The binder covers a helical surface of a bacterial HPt domain-containing protein, where nonpolar side chains and glycines lie among charged and polar residues. All structures here come from computation, as does every verdict on whether a change strengthens binding, weakens it or leaves it alone.

Target sequence: MTTPIPVVIDQDLEDIVPGYLENRQKDIKDLNKALEEGDFQTASVLGHRMKGSGAGYGFDEITEIGKTIELAAKASDSSAIAEGVSRLVDYLERVEISYE

The binder is a nanobody, numbered sequentially along its chain, with starting sequence: QVQLVESGGGSVQAGGSLRLSCAASGRSVSDFDIAWFRQAPGKERENVAVIFAEGDSTYYAESVKGRFTISRDNAKNTVYLQMNSLKPEDTAVYYCAAYGYDYEGGIPTGWKRYWGQGTQVTVSS

Predicted complex (target, then binder):
Amino acid sequence: MTTPIPVVIDQDLEDIVPGYLENRQKDIKDLNKALEEGDFQTASVLGHRMKGSGAGYGFDEITEIGKTIELAAKASDSSAIAEGVSRLVDYLERVEISYE
Amino acid sequence: QVQLVESGGGSVQAGGSLRLSCAASGRSVSDFDIAWFRQAPGKERENVAVIFAEGDSTYYAESVKGRFTISRDNAKNTVYLQMNSLKPEDTAVYYCAAYGYDYEGGIPTGWKRYWGQGTQVTVSS
Repeated sequence: MTTPIPVVIDQDLEDIVPGYLENRQKDIKDLNKALEEGDFQTASVLGHRMKGSGAGYGFDEITEIGKTIELAAKASDSSAIAEGVSRLVDYLERVEISYE
Repeated sequence: QVQLVESGGGSVQAGGSLRLSCAASGRSVSDFDIAWFRQAPGKERENVAVIFAEGDSTYYAESVKGRFTISRDNAKNTVYLQMNSLKPEDTAVYYCAAYGYDYEGGIPTGWKRYWGQGTQVTVSS
């Protein structure tokens, strides 16, 4: 049983949030490919993008995950990147959004 | 602040093409996630496409996927929506919107949404 993570988001963002989250699913795929290839540059870029956007859409956790992945990628720490990806997968499965 | 002006709307027969422009002033489009929305008479506004600030990654509504392409030209401070294979169901007022941080005195004050005034697209059968 997974515990939901409630997130309350400004209703002005309701129309764009599904697309934002769909792109995070693409990031998971791209990050896994980057890990397979040892492509730390790509992992750093993707982490940076999540760090820069998550909080703006109300997803503080995505910002923290992005920060973790970016730092791990700069350190060439593939184990830490993989852990960050696991956090992202888990977060996206558990987040439950309401708009106000 | 940023101001957005849409253009390029008009009337076209089904199967035709149009390119909409969303020209920004006051701030760079590169600082924003830019979305196109449309609203047909008597219907709710719906998201059509988004281009995100970093990496120019995109999102498309299922109803337009494969027919519409969103792109960004930073030199012209403009985002485009190329609409191909148009259908009567695409008839609507099309709006662009920008999402990003607002600033006062160089200090970020919040994540905001800015709307253009819209441009009419009419597709006849």

Each trial alters the best design so far, called the template, and is compared with it.

## Trial 1

Q: What does Thr58His do in the binder's CDR2 loop?

A: Little difference is expected, so the template stays. Thr58 makes a backbone hydrogen bond to target Lys26, whereas histidine only grazes target Asn23 and Lys26. Binder Tyr59 also loses contact with target Glu22, yet these losses have no evident cost.

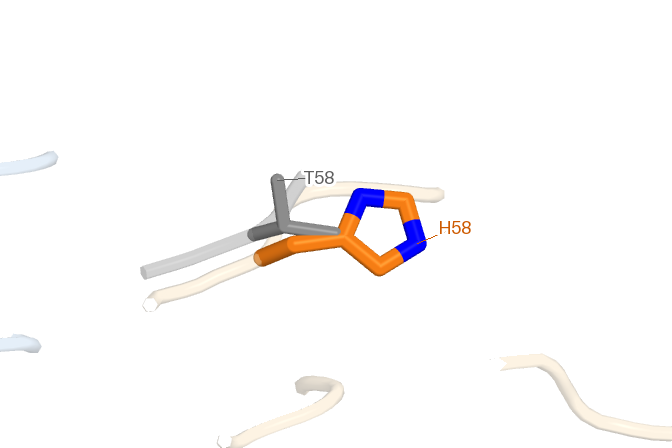
Thr58His, with no target residue near enough to draw; close-ups show old side chains in gray, new ones in orange and target residues in blue. Dashes in these pictures mark polar contacts in a single prediction; the text counts only contacts that most of the models share.

## Trial 2

Q: How does Trp111Asn in CDR3 fare?

A: Predicted binding is about the same, and the change is not kept. Tryptophan packs against target Leu13, Gly56 and Tyr57. The small, polar asparagine just brushes target Ala55 and Gly56, and the binder docks differently, so the tie says little about the original pose.

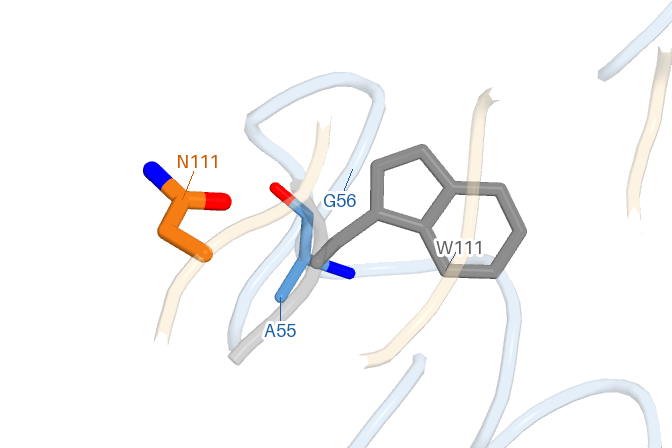
Trp111Asn near target Ala55 and Gly56, with the old binder laid onto the new pose.

## Trial 3

Q: What about Trp111Phe at the same position?

A: This is expected to help, and it becomes the template. Phenylalanine keeps the contacts with target Leu13, Gly56 and Tyr57, while binder Tyr101 gains a hydrogen bond to the backbone of target Gly56. The smaller ring may cover this largely nonpolar patch while letting the loop settle more favorably.

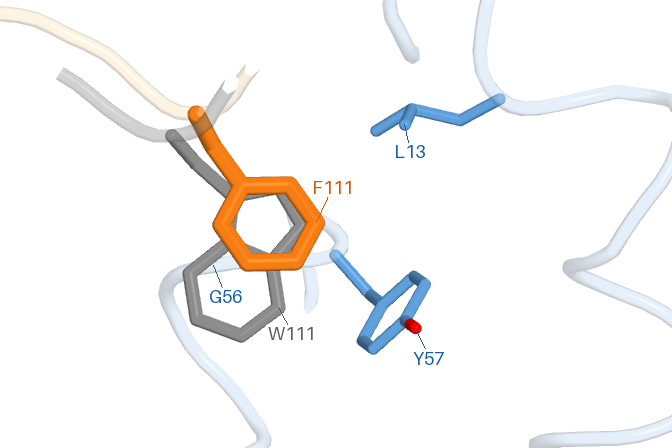
Trp111Phe beside target Leu13, Gly56 and Tyr57.

## Trial 4

Q: What follows from Val50Ile in CDR2?

A: The change is expected to help and is carried forward. Valine contacts target Ile16, and isoleucine, one carbon larger, also reaches target Gly19. Glycine leaves room on a helix surface, which the added carbon probably fills.

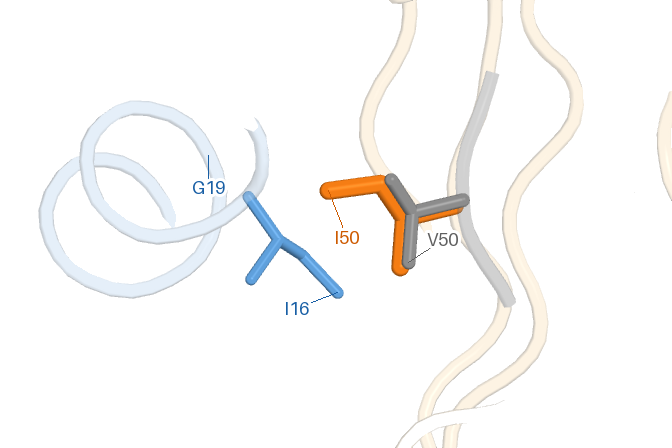
Val50Ile with target Ile16 and Gly19.

## Trial 5

Q: How does the binder respond to Asp56Gly in CDR2?

A: The predicted effect is neutral, leaving the template as it is. Neither residue contacts the target consistently, which may explain why the side chain is dispensable. Binder Tyr101 gains packing against target Gly56 without a clear benefit.

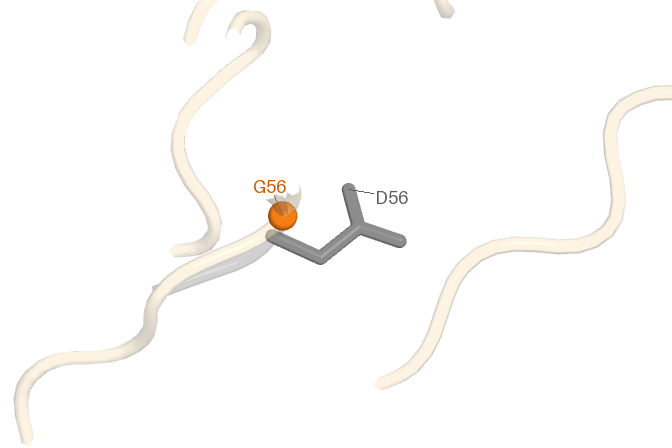
Asp56Gly, with no target residue close enough to draw.

## Trial 6

Q: What does the CDR2 pair Glu54Gln/Asp56Gly do?

A: It is expected neither to help nor to hurt, and is set aside. Glutamine lies against target Arg49 as glutamate does, and binder position 56 still has no lasting contact. A negative charge beside that arginine appears unnecessary.

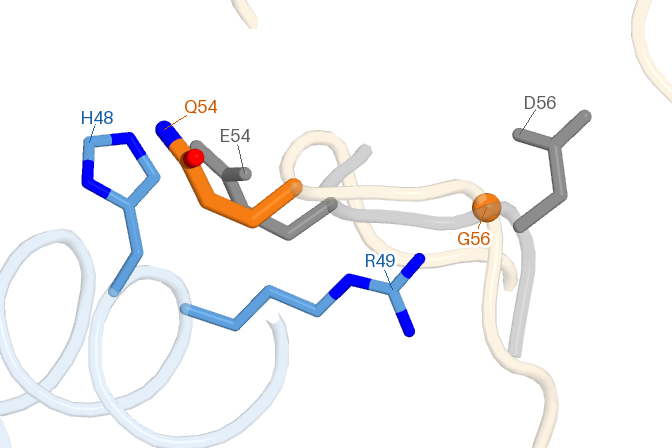
Glu54Gln/Asp56Gly with target His48 and Arg49.

## Trial 7

Q: What comes of Thr58Asp?

A: Binding is expected to hold steady, and the template remains. The backbone hydrogen bond to target Lys26 goes, and aspartate finds no stable partner. Binder Phe52 and Ser57 lose their contacts with target Asn23, but binder Asp56 now packs and hydrogen-bonds there and forms a salt bridge with target Arg24. The gains and losses may cancel.

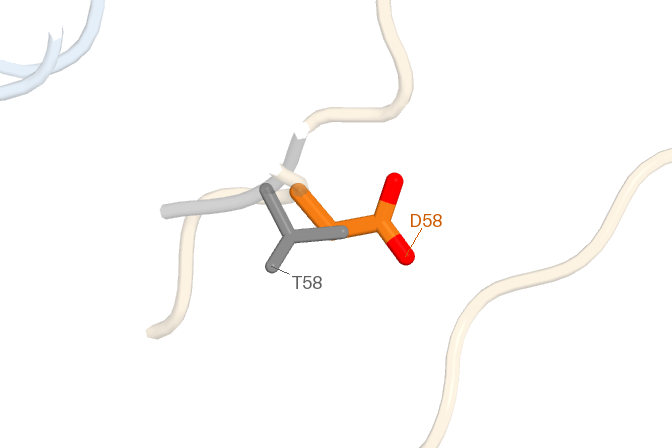
Thr58Asp, with no target residue within drawing distance.

## Trial 8

Q: How does Asp56Gly/Arg113Pro, spanning CDR2 and CDR3, fare?

A: The pair is expected to help, and both changes enter the template. Arg113 packs against target Asp12, forms a salt bridge with it and hydrogen-bonds to its backbone. Proline keeps only the packing, while binder framework residue Phe37 gains contact with target Ile16. Binder position 56 still lacks a steady contact.

Since Asp56Gly alone is neutral on the same template, the proline probably matters, alone or with the glycine. It may stiffen CDR3, and exposed salt bridges often contribute little because water competes for the charges.

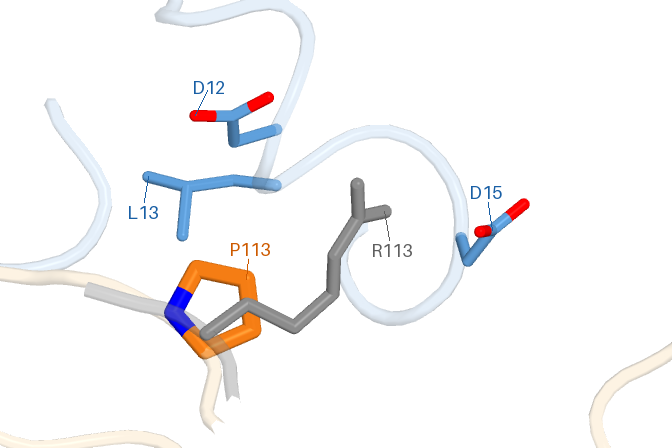
Arg113Pro with target Asp12, Leu13 and Asp15.

## Trial 9

Q: What is the effect of Asp33Ile in CDR1?

A: It is expected to hurt badly and is dropped. Asp33 packs against target Tyr57 and hydrogen-bonds to it. With isoleucine, whose side chain cannot make that bond, no reliable binding pose emerges. This polar contact may help fix the binder's orientation.

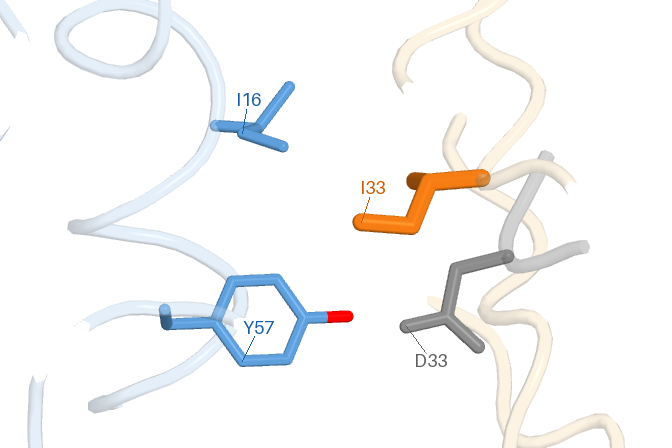
Asp33Ile near target Ile16 and Tyr57.

## Trial 10

Q: What happens with Tyr59Phe/Phe111Met?

A: Together they are expected to hurt considerably, so neither is kept. Phe59 preserves the tyrosine's contacts with target Gly19 and Glu22. Met111 keeps target Gly56 but loses Leu13 and Tyr57, and the pose shifts. A flexible chain may cover this patch less well than a flat ring, though the two changes are not tested separately.

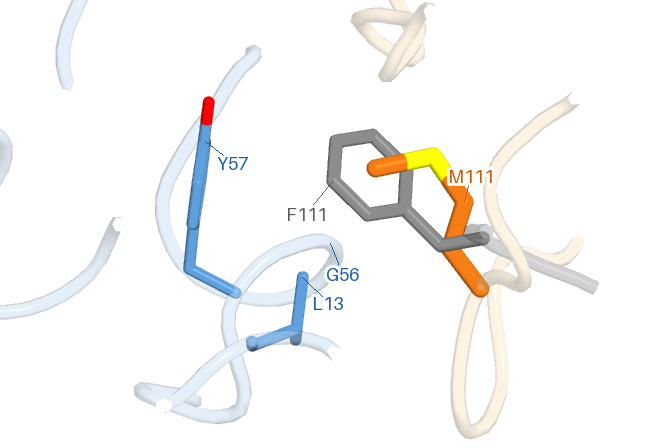
Phe111Met with target Leu13, Gly56 and Tyr57.

## Trial 11

Q: How does Phe52Trp in CDR2 turn out?

A: The change is expected to hurt substantially, and the template stands. Phenylalanine rests on target Tyr20 and Asn23, while tryptophan contacts Ile16, Gly19 and Tyr20 in a shifted pose. Binder Phe37 loses target Ile16, binder Ile50 loses target Gly19, and binder Arg45 loses its salt bridge with target Asp15. The larger ring seems to displace its neighbors.

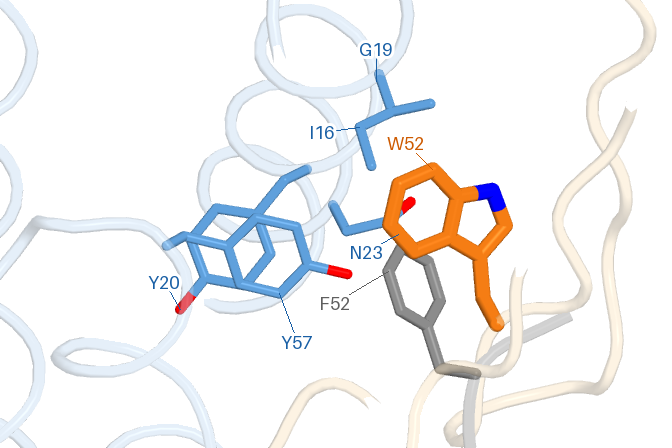
Phe52Trp among target Ile16, Gly19, Tyr20, Asn23 and Tyr57.

## Trial 12

Q: What does Glu54Gln/Thr58His do?

A: This combination is expected to help and gives the new template. Gln54 touches target Arg49 more lightly than glutamate does. Position 58 only skims target Asn23 and Lys26, both before and after, and binder Trp115 gains contact with target Asp15.

These contacts do not readily explain the gain, and neither change can claim it alone. Both appear in neutral trials on earlier templates, so their effect seems to depend on context.

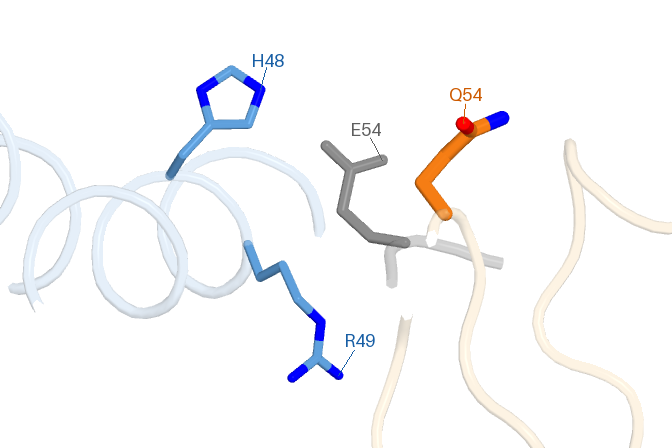
Glu54Gln beside target His48 and Arg49.

## Trial 13

Q: What results from Ile50Val/Gly56Met?

A: The pair is expected to hurt a great deal and is discarded. Valine retains target Ile16 but gives up Gly19, and binder Trp115 loses target Asp15. Methionine, like the glycine it replaces, hardly meets target Arg49. The lost reach at position 50 agrees with trial 4, but methionine could also contribute by altering the loop's shape.

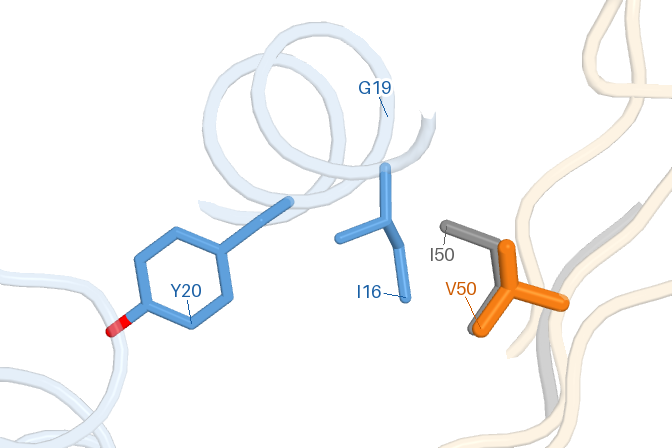
Ile50Val with target Ile16, Gly19 and Tyr20.

## Trial 14

Q: How does the CDR3 pair Tyr99Trp/Phe111Leu fare?

A: It is expected to hurt sharply, so the template is retained. Trp99 contacts target Leu13, Ile16 and Tyr57, as tyrosine does. Leu111 leaves the phenylalanine's place on target Leu13, Gly56 and Tyr57, merely brushing Ala55 and Gly56.

The pose shifts: binder Phe37 and Arg45 lose target Asp15, and binder Ile50 loses target Gly19. New contacts form, including a salt bridge from binder Arg45 to target Asp12, but apparently do not compensate. Added bulk at 99, the missing ring at 111, or both could be responsible.

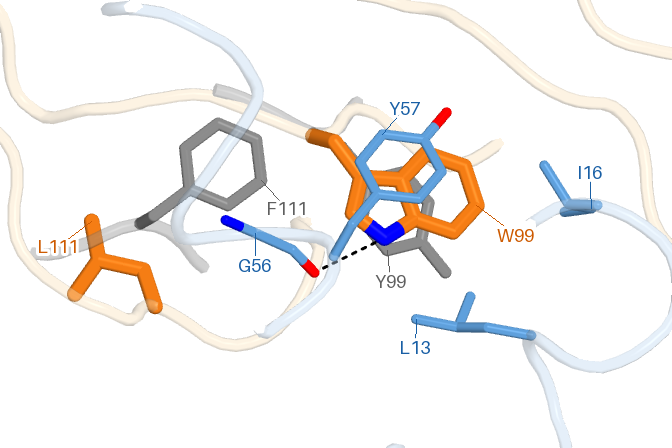
Tyr99Trp/Phe111Leu near target Leu13, Ile16, Gly56 and Tyr57, with the old binder laid onto the new pose.

## Trial 15

Q: What follows from Phe52Asn/Tyr101Arg?

A: These changes are expected to hurt severely and are not adopted. The binder takes a different pose, with Asn52 faintly touching target Asp77 and Ser79 in place of Tyr20 and Asn23. Arg101 has no steady contact to replace the tyrosine's hydrogen bond to the backbone of target Gly56. Either lost aromatic residue might account for the result.

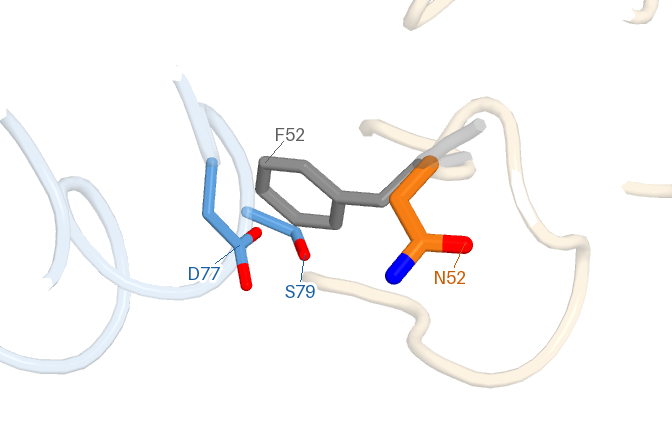
Phe52Asn near target Asp77 and Ser79, with the old binder laid onto the new pose.

## Trial 16

Q: What does Ile50Tyr do?

A: Tyrosine is expected to hurt greatly, so isoleucine stays. The ring contacts target Ile16 but loses Gly19, and binder Trp115 loses target Asp15. With valine also falling short of isoleucine, this spot appears to need a particular shape more than extra volume.

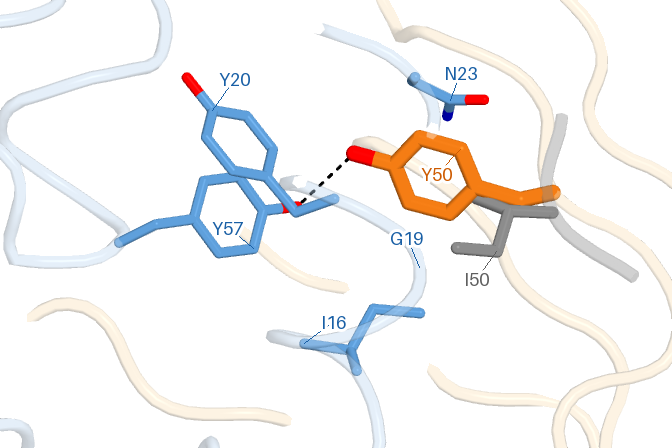
Ile50Tyr among target Ile16, Gly19, Tyr20, Asn23 and Tyr57.

## Trial 17

Q: How does Ser57Pro in CDR2 fare?

A: It is expected to help and joins the template. Serine hydrogen-bonds to target Asn23. Proline bonds to that residue through its backbone and also packs against target Lys26. Binder His58 gains a backbone hydrogen bond to target Lys26, and binder Gln54 gains contact with target Gly52. The rigid ring may hold CDR2 in a shape that fits this surface.

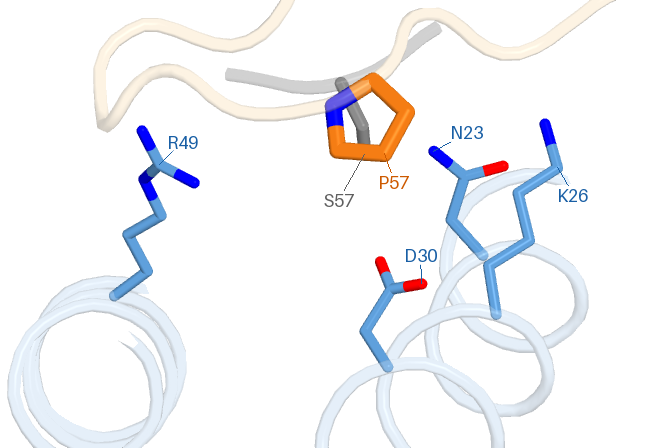
Ser57Pro with target Asn23, Lys26, Asp30 and Arg49.

## The design and its target

The best design carries Val50Ile/Glu54Gln/Asp56Gly/Ser57Pro/Thr58His/Trp111Phe/Arg113Pro. It is predicted to bind far better than the starting nanobody, and its interface is modelled with confidence.

Final sequence: QVQLVESGGGSVQAGGSLRLSCAASGRSVSDFDIAWFRQAPGKERENVAIIFAQGGPHYYAESVKGRFTISRDNAKNTVYLQMNSLKPEDTAVYYCAAYGYDYEGGIPTGFKPYWGQGTQVTVSS

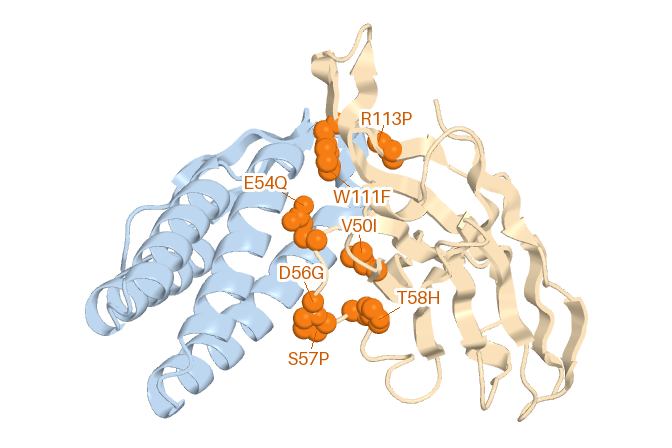
The final complex, with the target in pale blue, the binder in pale orange and side chains that differ from the start as orange spheres.

The predictions favor closely fitted nonpolar side chains over target Leu13, Ile16, Gly19, Tyr20 and Tyr57. On the binder, that means isoleucine at 50 and phenylalanine at 52 and 111, supported by Phe37, Tyr59 and Tyr99. Among polar contacts, they favor keeping binder Asp33 bonded to target Tyr57. The best model also pairs binder Tyr101 with the backbone of target Gly56, and binder Arg45 with target Asp15.

Toward the edges, loop shape seems to matter more than charge. The favored CDR2 has Gln54, Gly56, Pro57 and His58, with backbone hydrogen bonds to target Arg49, Asn23 and Lys26. In CDR3, Pro113 resting on target Asp12 can replace a salt bridge.

The predictions argue against larger rings at binder positions 50 and 52, and against a nonpolar replacement for Asp33. Methionine or leucine at 111 and asparagine at 52 also warrant caution, although each is tested only alongside another change.